Q: The target is a DUF1737 domain-containing protein from Paenirhodobacter enshiensis.

Target sequence: MKFYRLLTEDDTSAFCHKVSKALSAGWELHGSPAYAFDASKGVMRCAQAVVKDVPGTAYDPSVKLGDL

Starting binder: SALLNAAEAIARDPAADAREMAALLAEVARYASSVDILFFEQDGKPHQVTEMEFDAEDGGETRRYELTATFVIGDDGSPDSYRLLYKSLERIQ

Modelled complex:
């Protein structure tokens, strides 16, 4: 099964850790990162799409997205 | 806090529907720092999973929560075609 995942975080080191963790778990970057100002929160937001193909896997809602 | 109370009321209500849950997610998104969205197709239908992490006051202390929802998206993709498959609210810190 093919999964698309959009990772978003405030512009802090947490975003880099989230993306790096996904890469280590076998996700691949899809496209360029996005960087935008969130006026309602007063912070910059980061986003990165990642994709993964996990053959034969049925979706299990009890599994966290990072553990797929 | 009002945000945590709203999240608990909807996440714990077995009768909550997709519209109520989507409205809750939209409100929580205004405060969440971490928002992850997953898309996949299963049985010919798009599915969307949202995981959000947010801080809220609980008993005079700030605690961190994760709100999760899974939707099945109908043929026309309209908001009325969404069906709620799964939801949860967990304290994570």

A: Every structure and binding effect here is computed by a predictive model, not measured.

Q: The binder's Phe40 rests against the target's Met1, Phe3 and Tyr59, Glu51 hydrogen-bonds to the target's Leu65 backbone, and Glu90 pairs with its Lys64. Is the binder improved by F40Y+E51M+E90N?

A: It appears not; predicted binding is far worse. No reliable complex emerges, so the blame cannot be divided among the changes.

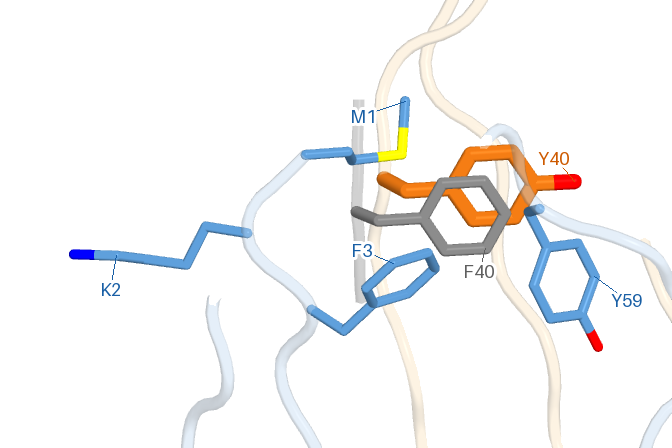
F40Y beside the target's Met1, Phe3 and Tyr59, with the old side chain gray, the new one orange and target residues blue. Throughout, dashed lines are the polar contacts of just the one model drawn; the discussion ignores those that don't recur across predictions.

Q: The binder's Val35 makes backbone hydrogen bonds with the target's Thr8. Would V35E+F40R be expected to raise or lower binding?

A: Lower it, most likely, and sharply. The binder's placement becomes uncertain. Both changes put charge where a hydrophobic side chain was, which may be costly.

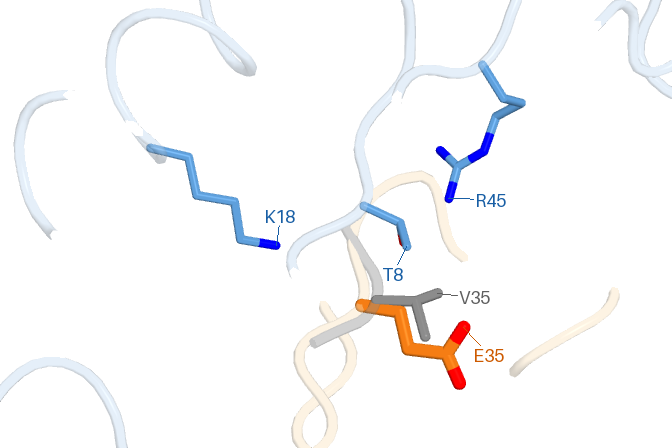
V35E with the target's Thr8, Lys18 and Arg45.

Q: The backbone of binder Ser33 bonds to the target's Asp10 and Arg45, Val49 touches its Tyr59 and Leu65, and Tyr86 its Pro61. Does S33Y+V49M+Y86K weaken or strengthen the association?

A: It weakens it greatly in the prediction, leaving no dependable structure to explain why.

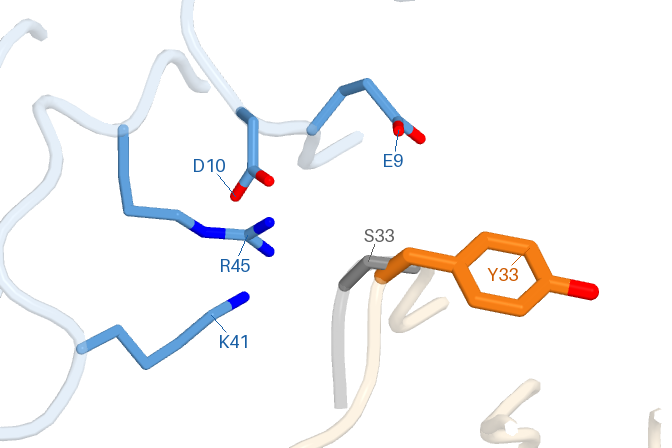
S33Y with the target's Glu9, Asp10, Lys41 and Arg45.

Q: The binder's Gln42 lies against the target's Met1 and hydrogen-bonds to its Tyr59 backbone. Would ordering Q42V+Y86V give me a better binder?

A: No, a much worse one is predicted, with no clear docking. Valine cannot make glutamine's side-chain hydrogen bond and is shorter than both original residues, which could matter.

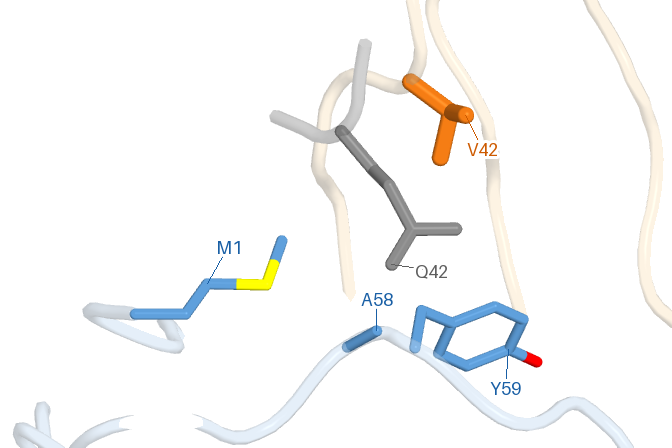
Q42V with the target's Met1, Ala58 and Tyr59.

Q: The binder's Asp36 forms salt bridges with the target's Arg5 and Lys18, and Ile37 pairs backbones with its Leu6. Should D36H+I37L+E51R be considered a downgrade?

A: Yes, a large predicted downgrade, without a trustworthy complex. Removing two acids and adding an arginine plausibly suits this basic surface poorly.

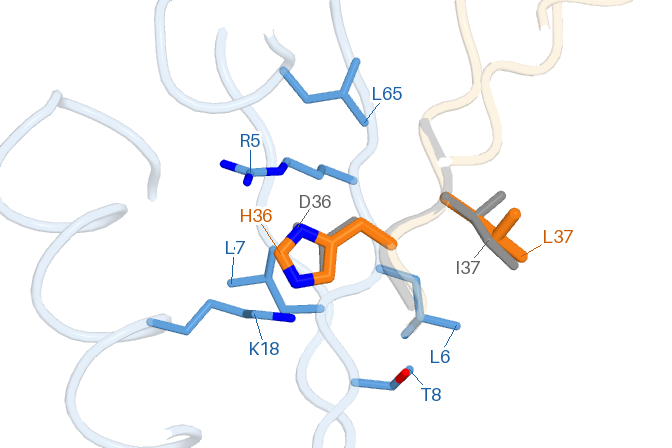
D36H+I37L laid onto the earlier design's pose, near the target's Arg5, Leu6 and Lys18.

Q: Returning to the binder's contacts with target Asp10, Arg45, Leu65 and Lys64, would S33M+E51D+E90P hurt its grip?

A: Yes, modelled binding weakens severely, and the pose is unresolved. Proline may disturb the binder's strand, but no change is tested alone.

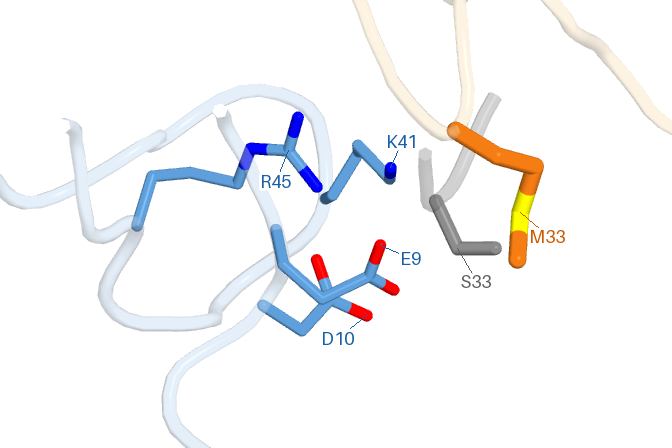
S33M with the target's Glu9, Asp10, Lys41 and Arg45.

Q: The binder's Leu38 sits against the target's Phe3, Arg5, Leu65 and Leu68. Is the binder improved by V35I+L38F?

A: It appears so, by a wide predicted margin, and this becomes the current lead. Ile35 keeps the backbone bonds to target Thr8. Phe38 retains the target's Arg5 and Leu65 but trades Phe3 and Leu68 for Trp27 and Gly66. The binder's Phe40 now reaches target Leu65, while Glu90 loses its salt bridge. The larger ring may fill this site better, though Ile35 could share the credit.

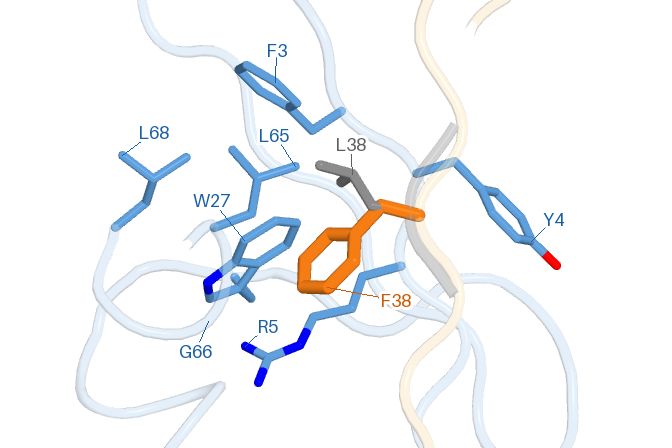
L38F among the target's Phe3, Arg5, Trp27, Leu65, Gly66 and Leu68.

Q: In the current lead, Gln42 still meets the target's Met1 and Tyr59, and Tyr86 touches its Pro61 and Ser62. Would Q42H+Y86A be expected to raise or lower binding?

A: Lower it considerably, most likely. No convincing complex forms. As with Q42V+Y86V, both positions change together, so either could be responsible.

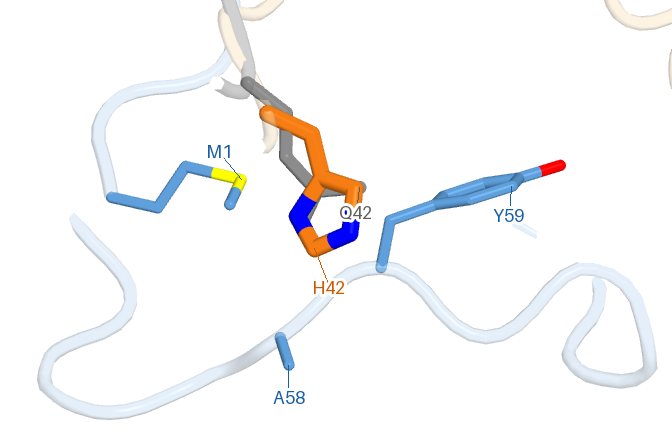
Q42H with the target's Met1, Ala58 and Tyr59.

Q: The lead's Glu51 hydrogen-bonds to the backbone of target Leu65 and Gly66, Glu66 pairs with target Lys64, and Val49 touches target Tyr59 and Leu65. Does V49I+E51D+E66M weaken or strengthen the association?

A: It weakens it markedly, as modelled. Ile49 keeps both neighbors, but Asp51 has no lasting contact and Met66 only grazes target Lys64, which pairs with binder Glu90 instead. Aspartate is probably too short to reach the backbone, and methionine cannot form a salt bridge.

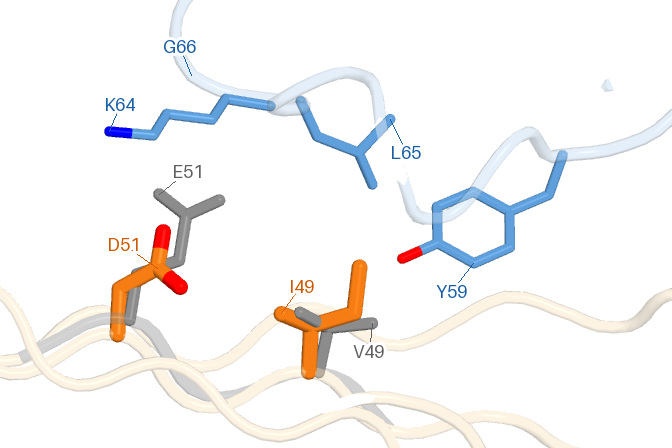
V49I+E51D with the target's Tyr59, Lys64, Leu65 and Gly66.

Q: The lead's Ser33 backbone bonds to the target's Arg45, and Phe40 nestles among its Met1, Phe3, Tyr59 and Leu65. Would ordering S33P+F40Y give me a better binder?

A: No, the prediction is far worse, with no settled arrangement. Proline restricts the backbone, and tyrosine brings a hydroxyl into a largely hydrophobic site; either might be unwelcome.

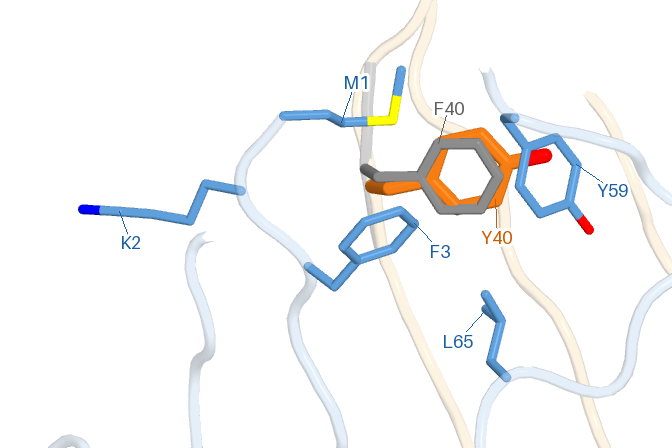
F40Y with the target's Met1, Phe3, Tyr59 and Leu65.

Q: The binder's Phe39 pairs backbones with the target's Tyr4 and leans on it, while Thr70 touches and hydrogen-bonds to its Tyr59. Should F39S+Q42Y+T70S be considered a downgrade?

A: Yes, a steep one in the prediction. The complex is too uncertain to read, though both serines offer less surface for packing.

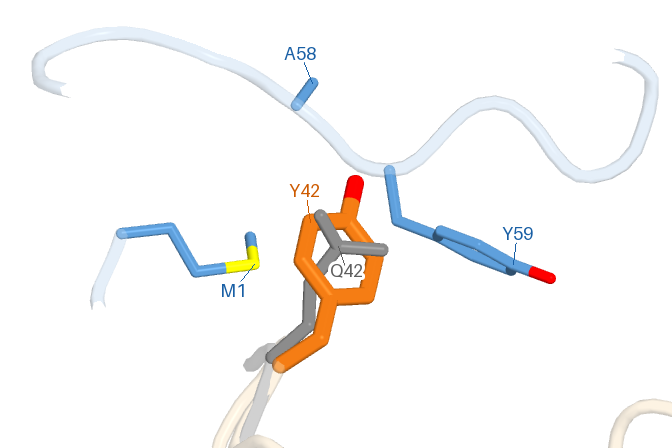
Q42Y laid onto the earlier design's pose, near the target's Met1, Ala58 and Tyr59.

Q: The binder's Ala32 backbone bonds to the target's Lys41, and Leu85 just brushes its Tyr59 and Pro61. Would A32W+E51R+L85Q hurt the grip?

A: Yes, predicted binding drops heavily. Trp32 loses the bond, Gln85 stays peripheral, and Arg51 gives up its backbone bonds and lands near the target's Arg5, where repulsion is likely. The binder's Phe38 and Phe40 also lose touch with target Gly66 and Leu65, respectively.

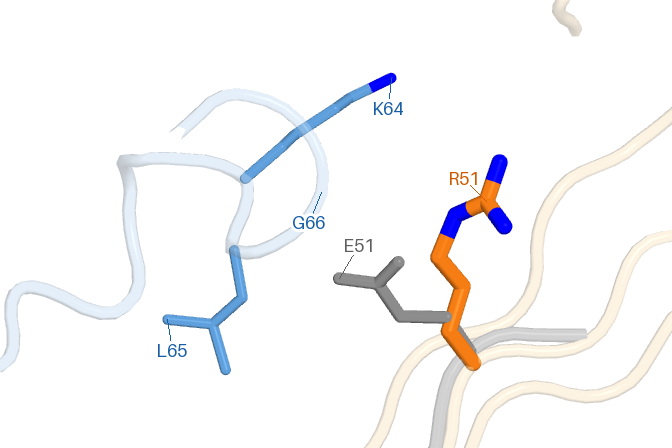
E51R with the target's Lys64, Leu65 and Gly66.

Q: The lead's Ile35 holds target Thr8 through its backbone, and Glu51 meets target residues Lys64 to Gly66. Is the binder improved by I35D+E51R?

A: It appears not; computed binding worsens greatly. Asp35 adds contacts with target Thr8 and Lys18 and a salt bridge to Arg45, but Arg51 again loses its bonds, this time sitting near target Lys18. That loss and the like charges may outweigh the gains.

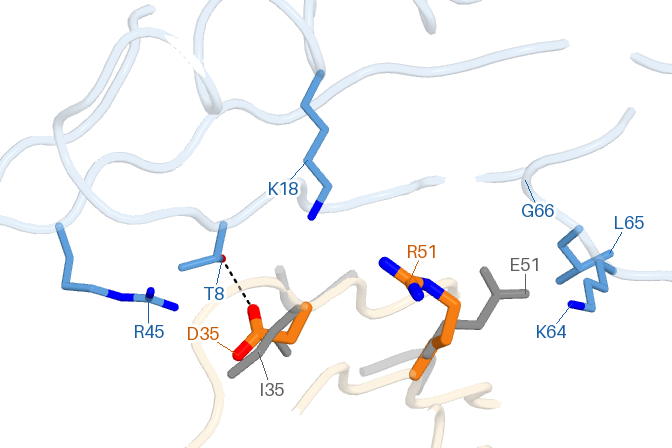
I35D+E51R with the target's Thr8, Lys18, Arg45, Lys64, Leu65 and Gly66.

Q: With binder Ala32 bonded to target Lys41 and Glu51 to target Leu65 and Gly66, would A32G+E51Q be expected to raise or lower binding?

A: Lower it, most likely. Gly32 keeps its bond, but Gln51 finds no stable partner. Together with the aspartate result, this suggests position 51 needs both glutamate's length and its charge.

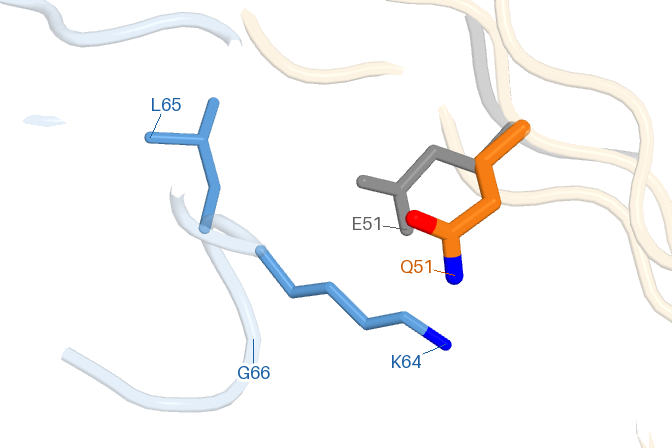
E51Q with the target's Lys64, Leu65 and Gly66.

Q: The binder's Ser33 bonds to target Arg45, and Glu41 hardly contacts target Met1. Does S33A+E41R weaken or strengthen the association?

A: Neither, in the prediction, so the current lead stays. Ala33 preserves the backbone bond and Arg41 remains marginal, so the original side chains probably contribute little.

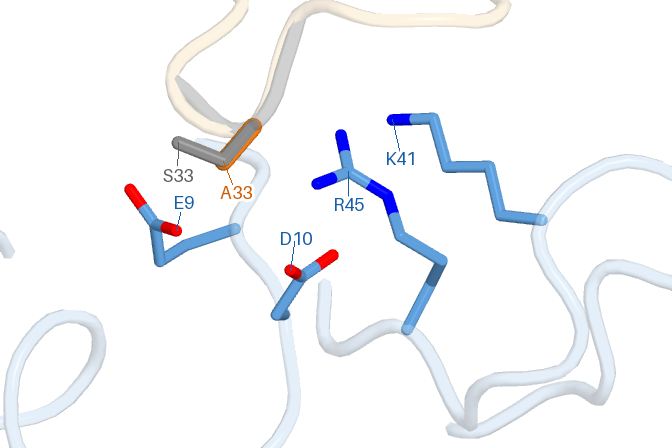
S33A with the target's Glu9, Asp10, Lys41 and Arg45.

Q: The binder's Ala29 and Arg30 only skim the target's Lys41, and Ile37 pairs backbones with its Leu6. Would ordering A29Y+R30K+I37Y give me a better binder?

A: Yes, a better one is predicted, and it becomes the current lead. Tyr29 lies against the target's Asp38 and Lys41 and hydrogen-bonds to both. Tyr37 keeps the backbone pairing and adds packing against target Leu6 and Thr8, while Lys30 stays peripheral. The tyrosines likely help by covering more surface, though their shares are unknown.

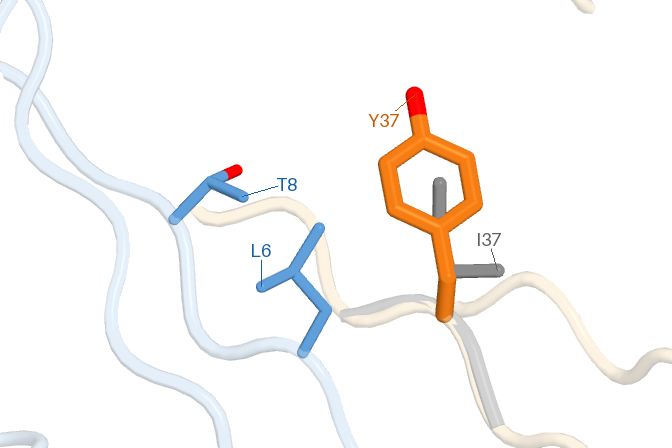
I37Y with the target's Leu6 and Thr8.

Q: Which design is best overall?

A: The one carrying V35I+L38F and A29Y+R30K+I37Y, predicted to bind far better than the start, with a confidently modelled interface.

Final binder: SALLNAAEAIARDPAADAREMAALLAEVYKYASSIDYFFFEQDGKPHQVTEMEFDAEDGGETRRYELTATFVIGDDGSPDSYRLLYKSLERIQ

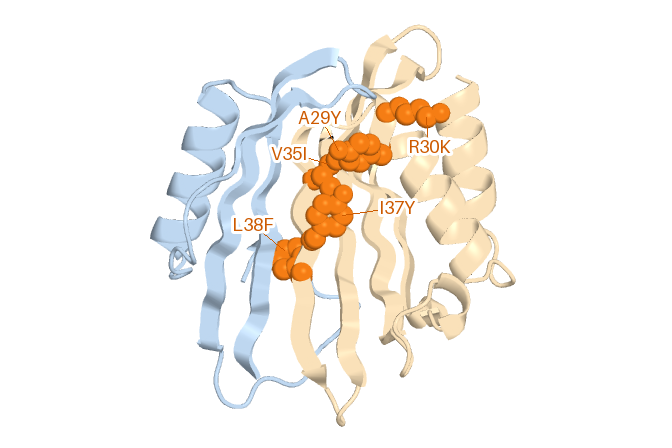
The final complex, target pale blue and binder pale orange, with side chains that differ from the start as orange spheres.

Q: What does this target want from a binder?

A: The predictions favor a strand whose positions 35, 37 and 39 pair backbones with the target's Thr8, Leu6 and Tyr4. On the binder, they favor isoleucine at 35, phenylalanines at 38 to 40, and tyrosines at 29 and 37. Acids suit the target's basic patches: binder Asp36 against Arg5 and Lys18, and binder Glu66 against Lys64. The binder's Glu51 holds the backbone of target Leu65 and Gly66, and its Gln42, Val49, Thr70 and Tyr86 cover the area around target Tyr59 and Pro61.

They disfavor replacing binder Glu51, whether with a shorter, neutral or positive side chain. Variants altering Phe40, Gln42 or Tyr86 also fare poorly, and position 33 is tolerated only as serine or alanine among those tried. Since changes always come in groups, these single-position preferences remain inferences.